# Side-chain replacements in a minibinder against a hydrogenase formation protein

The target is a hydrogenase formation protein from Alphaproteobacteria, possibly a single domain of it.

Target sequence: MTDAPALSARIETAFARIAATRMAGVPVMNPALSVAMRGVHRHGGHWVGVLVTPWFMNLLLLPMTDEGPRRVGEKAALALPSGSYEGIWGHEDELGGYWSCSLFSPMFDFADQETAVATADAALAEIMAAPKPDADDDGMATIWAGNPAVPPPAKTEPAPSPSRRALFGLGQTGPWQAGS

The site combines part of a helix, neighboring strands and several loops. A 68-residue minibinder meets it with both helices and strands.

Starting binder: SEKEKSKEELKEVLKEIAKLLREIFKLDVDVDFDADGFRLTINGFTIYFSKLESAEKFLKYLEERLKQ

In silico complex, binder last:
């Protein structure tokens, strides 16, 4: 597809069908929410936007040109203006292959669609903004996404063994880094 | 430490959630633990749980749904 509104509608149609079929009745679904594709635009050879569903809110990158086959579940680092994001390759017949990066899941903290959509729009703006020295240094945009843009592991050295940096989660819990 | 205790609790809660989803709801569920959080893959879609509170709320929801 060649324009943003048409692609947005196609993504929404595909995921609304998934919500009504493959994900129907699955308990992780937040019934207050529905499928919404937000802010579709072109960036660096991909269509980029944020997909809201009852079970996750994900950044999507859809290649504009056929990149050949990839294994569903394949991981890659996605370079975006605000930093690096872990993408996971997915495939849906109506869309072809695409990168997906978790921003929020599960979706139960969203009481209504308006709040979920506002969060998606804000997350996309933060993801696509050039990093500022004093802003988002704590990884706020990636924290709400569950993205591992926590401070990189300071070192791989094991000593002291229990000094591994914790994974930085939402709220005030520090980063939850796996220990060795 | 408190952080390691919470991480172990989250792991155990997610295992229990996965068991319920597989056995009672008959869903295709996998659990994976990585450096940045814990994942449930449900019917091919990944749900990240980074906070114990979120996982505990979901488990409680599942248990209450089973009482009905």
């Amino acid at each position: 597809m060649t324009d943003a509104p048409a692609l947005s509608a196609r993504i929404e149609t595909a995921f609304a069908r998934i919500a009504a079929t493959r994900m129907a009745g699955v308990p992780v679904m937040n019934p207050a929410l529905s499928v919404a594709m937000r802010g579709v635009h072109r960036h660096g050879g991909h269509w980029v936007g944020v997909l809201v569903t009852p079970w996750f809110m994900n950044l999507l990158l859809l290649p504009m040109t056929d990149e050949g086959p990839r294994r569903v579940g394949e991981k890659a680092a996605l370079a975006l203006p605000s930093g690096s994001y872990e993408g996971i390759w997915g495939h849906e017949d109506e869309l072809g292959g695409y990168w997906s990066c978790s921003l929020f899941s599960p979706m139960f903290d969203f009481a209504d669609q308006e709040t979920a959509v506002a969060t998606a729009d804000a997350a996309l703006a933060e993801i696509m903004a050039a990093p500022k020295p004093d802003a988002d240094d704590d990884g706020m945009a990636t924290i709400w996404a569950g993205n591992p843009a926590v401070p990189p592991p300071a070192k791989t050295e094991p000593a002291p063994s229990p000094s591994r940096r914790a994974l930085f989660g939402l709220g005030q819990t520090g980063p939850w880094q796996a220990g060795s | 430490s408190e952080k390691e205790k919470s991480k172990e609790e989250l792991k155990e809660v997610l295992k229990e959630i996965a068991k319920l989803l597989r056995e009672i709801f008959k869903l295709d569920v996998d659990v994976d633990f990585d450096a940045d959080g814990f994942r449930l893959t449900i019917n091919g879609f990944t749900i990240y749980f980074s906070k114990l509170e979120s996982a505990e709320k979901f488990l409680k929801y599942l248990e209450e749904r089973l009482k009905q």

All structures and binding effects here come from calculation, not experiment. Each variant is built on and compared with the incumbent, the best design so far. Replacements always refer to the binder.

## 1. N43Y/F45Y

This pair is predicted to be damaging. Binder loop residue Asn43 hydrogen-bonds to the backbone of target Arg22, whereas tyrosine packs against target Arg22, Met23 and Val26. On the binder's third strand, Phe45 fills a largely hydrophobic pocket formed by target Phe15, Ile18, Arg22, Met23, Trp55 and Phe56. Tyrosine keeps most of that packing and hydrogen-bonds to target Arg22 and Glu92. These bonds may not repay the cost of burying a hydroxyl, though either replacement could be responsible.

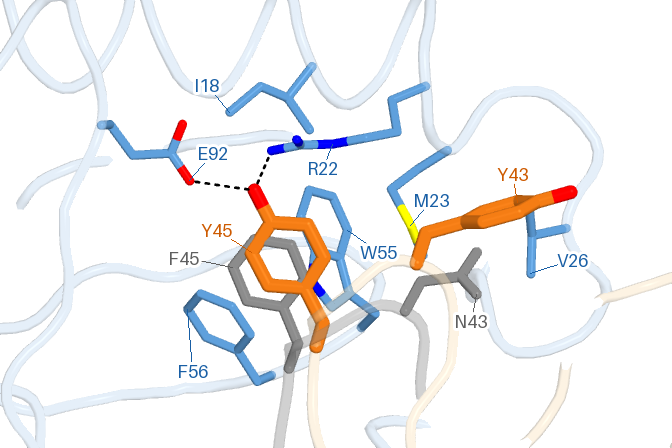
F45Y and N43Y near target Arg22, Met23, Trp55 and Glu92, with old side chains gray, new ones orange and target residues blue. Each close-up shows one of several predicted models, with close polar atoms joined by dashes; the text follows the consensus of the predictions, so the two can differ.

## 2. T46Y/Y61K

The calculation favors this variant. On the binder's third strand, Thr46 only grazes target Phe56, while the larger tyrosine rests against target Ile88. On the second helix, position 61 trades a ring against target Pro27 for a lysine along target Phe108. Both contacts plausibly cover hydrophobic surface, but their contributions cannot be separated. Both replacements enter the incumbent.

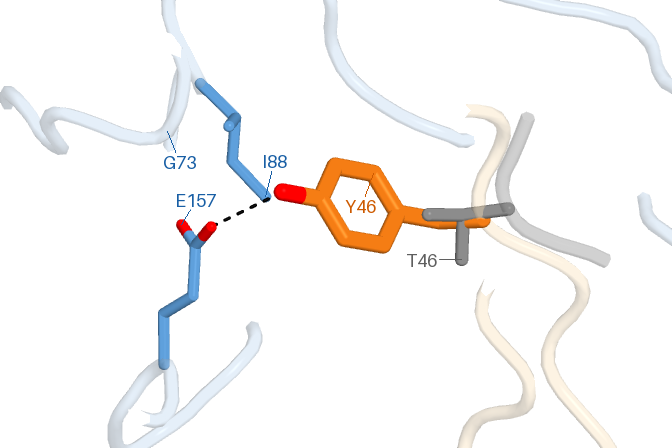
T46Y with target Gly73, Ile88 and Glu157.

## 3. F45L/S50T

These replacements are disfavored by the calculation. Leucine at binder position 45 reaches only target Met23 and Trp55, leaving the rest of the phenylalanine's pocket untouched. Neither serine nor threonine at loop position 50 makes a lasting contact. An underfilled pocket is the likelier cause, although the binder also shifts and exchanges contacts elsewhere.

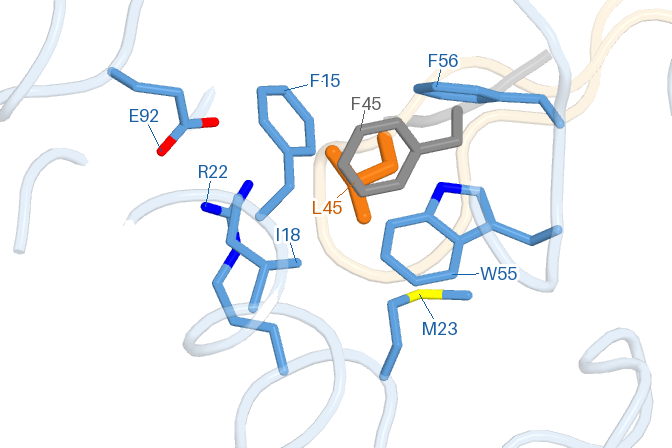
F45L among target Phe15, Ile18, Met23, Trp55 and Phe56.

## 4. F49W/F58E

The predicted effect is severely damaging. Tryptophan at binder strand position 49 preserves the contact with target Pro106. Phe58, on the binder's second helix, lies against target Pro27, Val28 and Phe108; glutamate abandons this patch and sits near target Asp109. Lost hydrophobic packing and charge repulsion probably both matter, and the bulkier tryptophan may add to the cost.

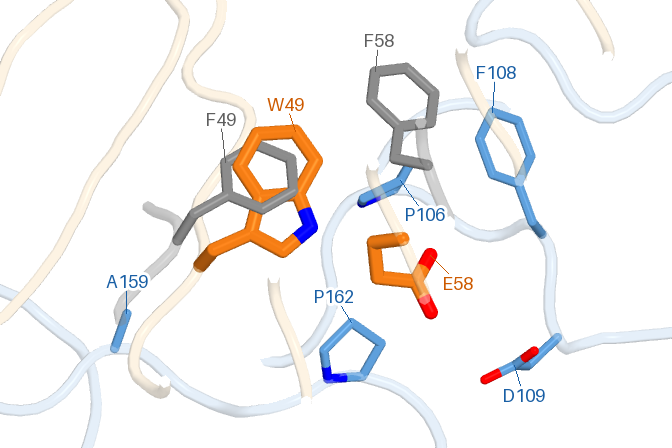
F58E and F49W near target Pro106, Phe108 and Asp109, with the old binder overlaid on the new pose.

## 5. D32E/F58L

This combination is predicted to be tolerated, with no clear gain, so the incumbent stays. Neither acid at binder position 32, on the first strand, holds a target contact here. Leucine at 58 still meets target Pro27, Val28 and Phe108, suggesting that this patch needs a hydrophobic partner but not necessarily a ring.

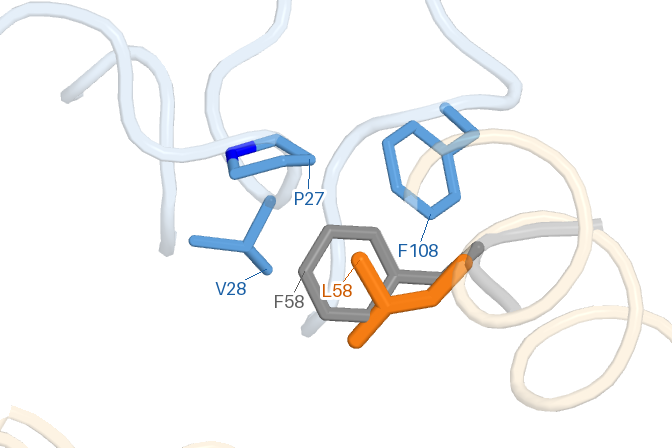
F58L beside target Pro27, Val28 and Phe108, with the old binder superimposed on the new pose.

## 6. F25V/R39L

The calculation strongly disfavors this pair. Valine at 25, on the binder's first helix, still touches target Pro27, though it offers less surface than phenylalanine. On the second strand, replacing Arg39 removes a positive charge near target Lys75, and leucine merely brushes target Ile88. The contacts do not readily explain so large a loss.

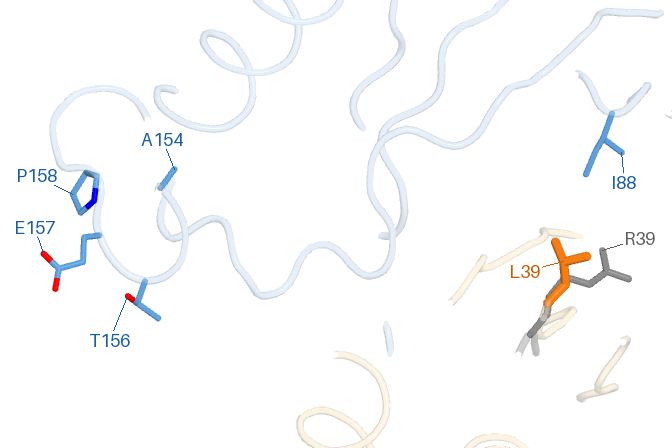
R39L with target Ile88, Thr156 and Glu157.

## 7. S50R

This single replacement is predicted to be advantageous. Binder Ser50, in the loop after the third strand, has no persistent partner, whereas arginine hydrogen-bonds to target Ser102. Its length and hydrogen-bond donors probably let it bridge a gap that serine cannot. Arg50 is carried forward.

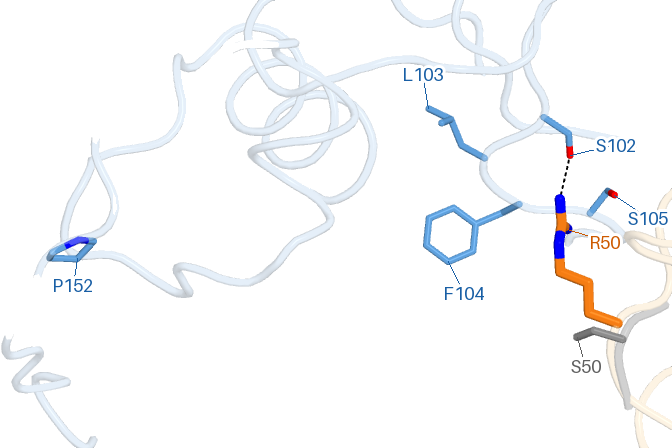
S50R alongside target Ser102, Leu103, Phe104 and Ser105.

## 8. D34E

The calculation is essentially indifferent to this replacement. Binder loop residue Asp34 forms a salt bridge with target Lys75, which the longer glutamate does not maintain. That bridge appears to contribute little, perhaps because water competes for both charges. The incumbent keeps aspartate.

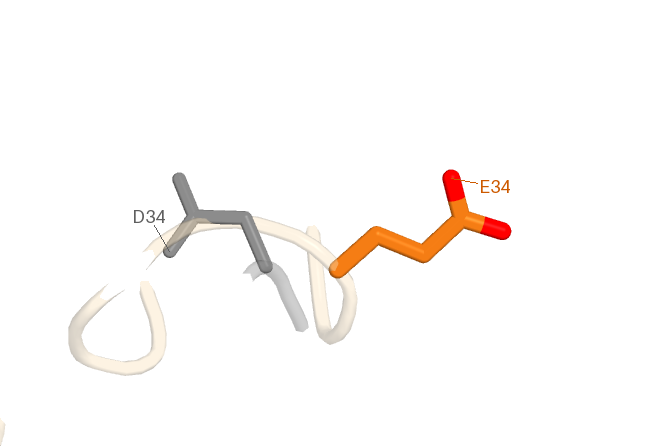
D34E, with the old binder overlaid on the new pose and no target residue near enough to draw.

## 9. L21D/I47M

Together these are predicted to be highly damaging. Leu21, on the binder's first helix, packs against target Pro27, and aspartate loses that contact. Methionine at strand position 47 retains isoleucine's contacts with target Val28, Trp55 and Pro106, but not Ser105. Placing a charge where leucine met proline is the more obvious liability, though methionine's flexibility could also cost something.

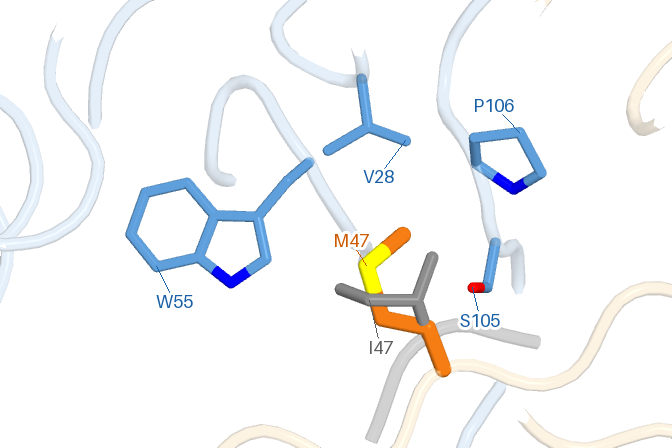
I47M near target Val28, Trp55, Ser105 and Pro106, with the old binder laid over the new pose.

## 10. L21G/N43I

This variant is heavily disfavored by the calculation. Glycine at binder position 21 offers target Pro27 no side chain and may loosen the helix. Isoleucine at 43 packs against target Arg22 and bonds to it through the binder backbone, but asparagine's bond to the target backbone disappears. As the binder shifts, its Ile42 leaves target Val28 and its Phe45 leaves target Met23. Variants 9 and 10 both point to Leu21 as important, without isolating it.

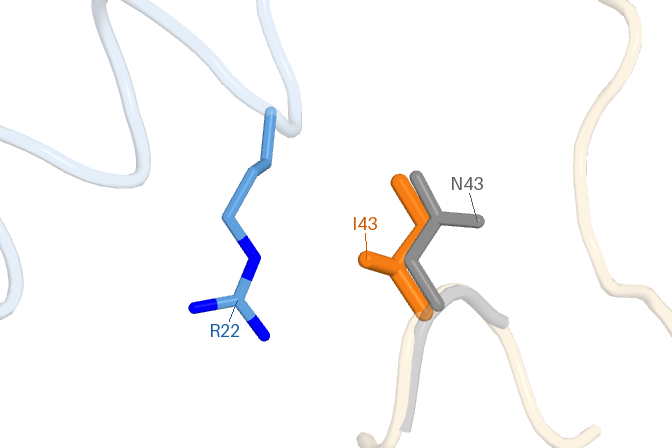
N43I beside target Arg22, with the old binder superimposed on the new pose.

## 11. I47A/F49W

The calculation predicts a large penalty. Alanine at binder position 47 loses target Val28 and Trp55 and scarcely reaches Ser105 and Pro106. Tryptophan at 49 again keeps target Pro106, while the binder's backbone bonding to target Ser105 rearranges. A cavity left by isoleucine is a plausible cause, but F49W has now appeared in two strongly disfavored variants and may share the blame.

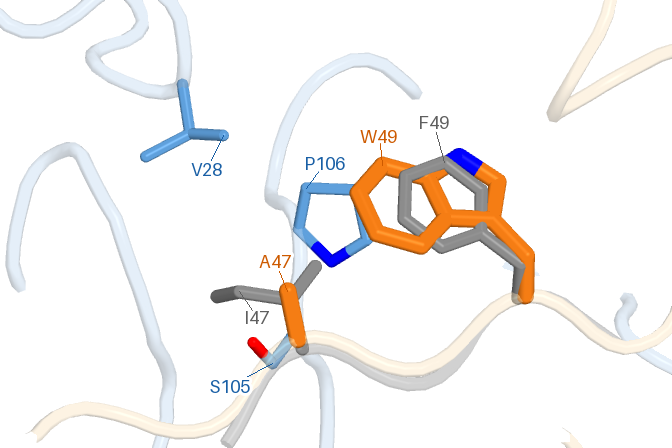
I47A and F49W near target Val28, Ser105 and Pro106, with the old binder overlaid on the new pose.

## 12. F45Y/Y46W

These neighboring replacements are predicted to be very damaging. Binder Tyr45 again hydrogen-bonds to target Arg22 and Glu92, this time losing contact with target Phe15. Tryptophan at 46 meets target Ile88, as tyrosine does, and finds no additional partner. Together with variant 1, this suggests that the pocket prefers an unsubstituted phenyl ring, although crowding by tryptophan remains possible.

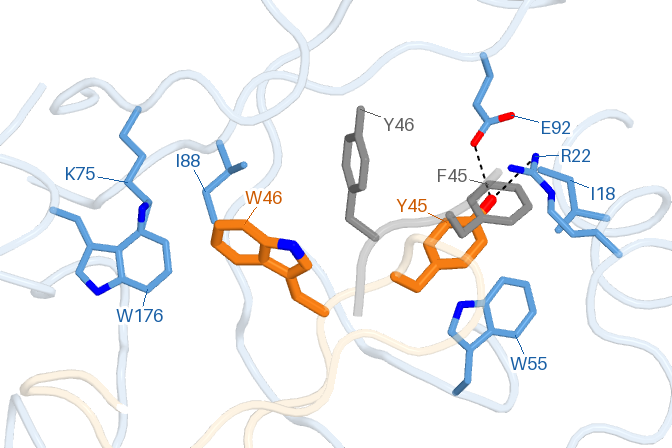
F45Y and Y46W with target Ile18, Arg22, Trp55, Ile88 and Glu92.

## 13. R50A

Alanine here is disfavored by the calculation. Binder position 50 loses its hydrogen bond to target Ser102, and the salt bridge between binder Lys57 and target Asp109 also disappears as the pose moves. This mirrors variant 7 and supports the inference that the position benefits from a long hydrogen-bond donor.

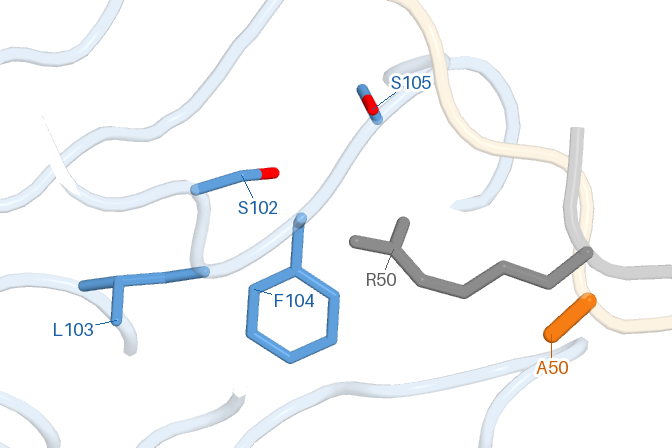
R50A next to target Ser102, Leu103, Phe104 and Ser105.

## 14. F49Y/F58D

The predicted damage from this pair is large. Tyrosine at binder position 49 no longer holds target Pro106, and aspartate at 58 loses target Pro27, Val28 and Phe108. Binder Ile47 also separates from target Val28. As in variant 4, an acid seems ill suited to this hydrophobic patch, but both variants also alter position 49.

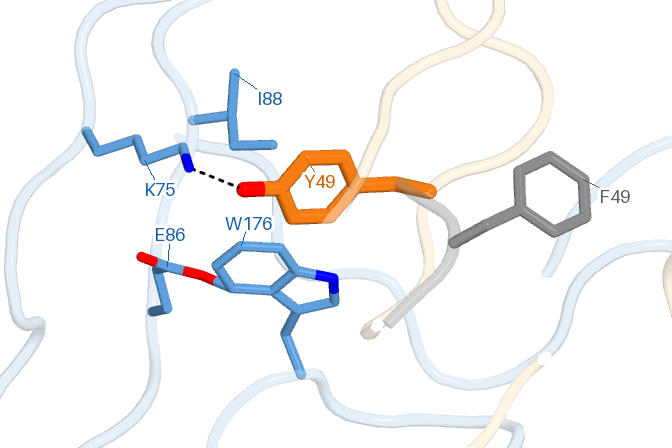
F49Y with target Lys75, Glu86, Ile88 and Trp176, the old binder laid over the new pose.

## 15. L27V

Valine is predicted to be tolerated, leaving the incumbent unchanged. Like leucine, it packs against target Val26 from the loop after the binder's first helix, so a smaller aliphatic group seems sufficient. Binder Arg65 loses its hydrogen bond to the backbone of target Gly25 without evident cost.

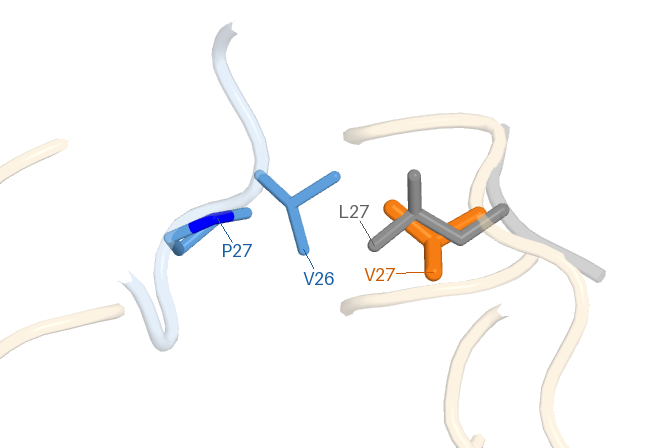
L27V beside target Val26 and Pro27.

## 16. G37R/Y48E

This pair is favored by the calculation. Arginine at binder loop position 37 only skims target Glu86, where glycine has no contact. Glutamate at strand position 48 keeps tyrosine's packing against target Ser102 and its main-chain hydrogen bond to target Ser105. The gain may be indirect: in the shifted pose, binder Asp32 pairs with target Lys75, and binder Arg39 pairs with target Glu86 and packs against target Ile88, although binder Ile47 leaves target Val28. Neither replacement can be credited alone, and both are carried forward.

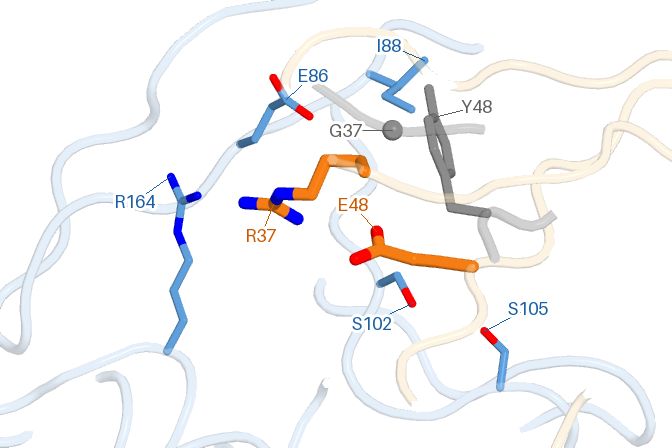
Y48E and G37R near target Glu86, Ile88, Ser102 and Ser105.

## 17. E53D/F58Y

These replacements in the binder's second helix are predicted to be damaging. Neither acid at 53 makes a sustained target contact. Tyrosine at 58 keeps target Pro27, Val28 and Phe108 and adds a hydrogen bond to the Val28 backbone, but binder Lys57 loses its salt bridge with target Asp109. That loss, burial of the hydroxyl or aspartate's weaker helix preference could each contribute.

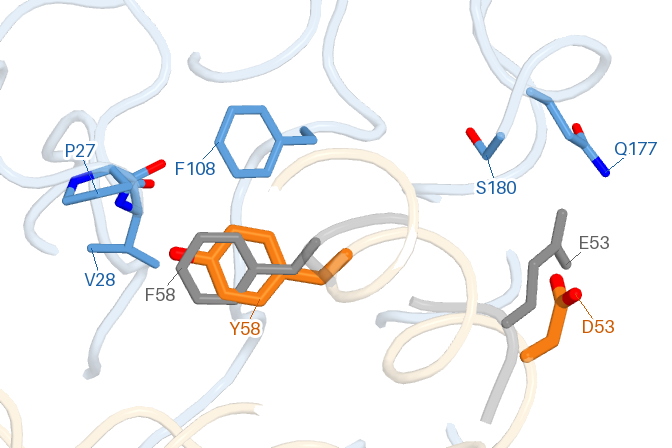
F58Y and E53D with target Pro27, Val28 and Phe108.

## What the target wants from a binder

The best design is variant 16, which carries G37R/T46Y/Y48E/S50R/Y61K relative to the start. It is strongly favored over the starting binder, and its interface is predicted with confidence.

Final binder: SEKEKSKEELKEVLKEIAKLLREIFKLDVDVDFDADRFRLTINGFYIEFRKLESAEKFLKKLEERLKQ

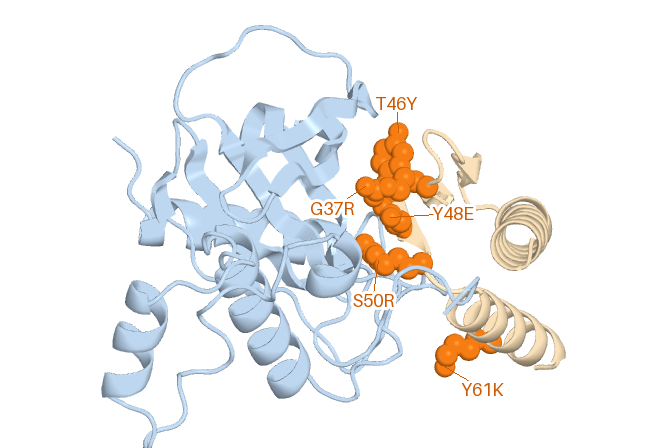
The final complex, with the target pale blue, the binder pale orange and side chains that differ from the start as orange spheres.

The predictions favor a hydrophobic center. On the binder's third strand, that means phenylalanine at 45 for the pocket around target Met23, Trp55 and Phe56, isoleucine at 47 against target Trp55, and phenylalanine at 49 against target Pro106. Binder Leu21, Phe25 and Leu62 surround target Pro27. Binder position 58 covers target Pro27, Val28 and Phe108 with phenylalanine or leucine, and either leucine or valine serves at 27.

Around that center, the best-supported single gain is binder Arg50 reaching target Ser102. The calculation also favors binder Tyr46 against target Ile88 together with binder Lys61 against target Phe108, and binder Arg37 together with Glu48. Binder Asn43 and Arg39, which engage target Arg22 and Glu86 respectively, are worth retaining, whereas the salt bridge from binder Asp34 seems dispensable.

The predictions argue against acids at binder positions 21 or 58, smaller side chains at 21, 25, 45 or 47, tryptophan at 49, and added hydroxyls at 45, 49 or 58. These cautions come from paired replacements, so each is provisional. An extra hydrogen bond within the hydrophobic center never accompanies a predicted gain; the improvements arise around its edges.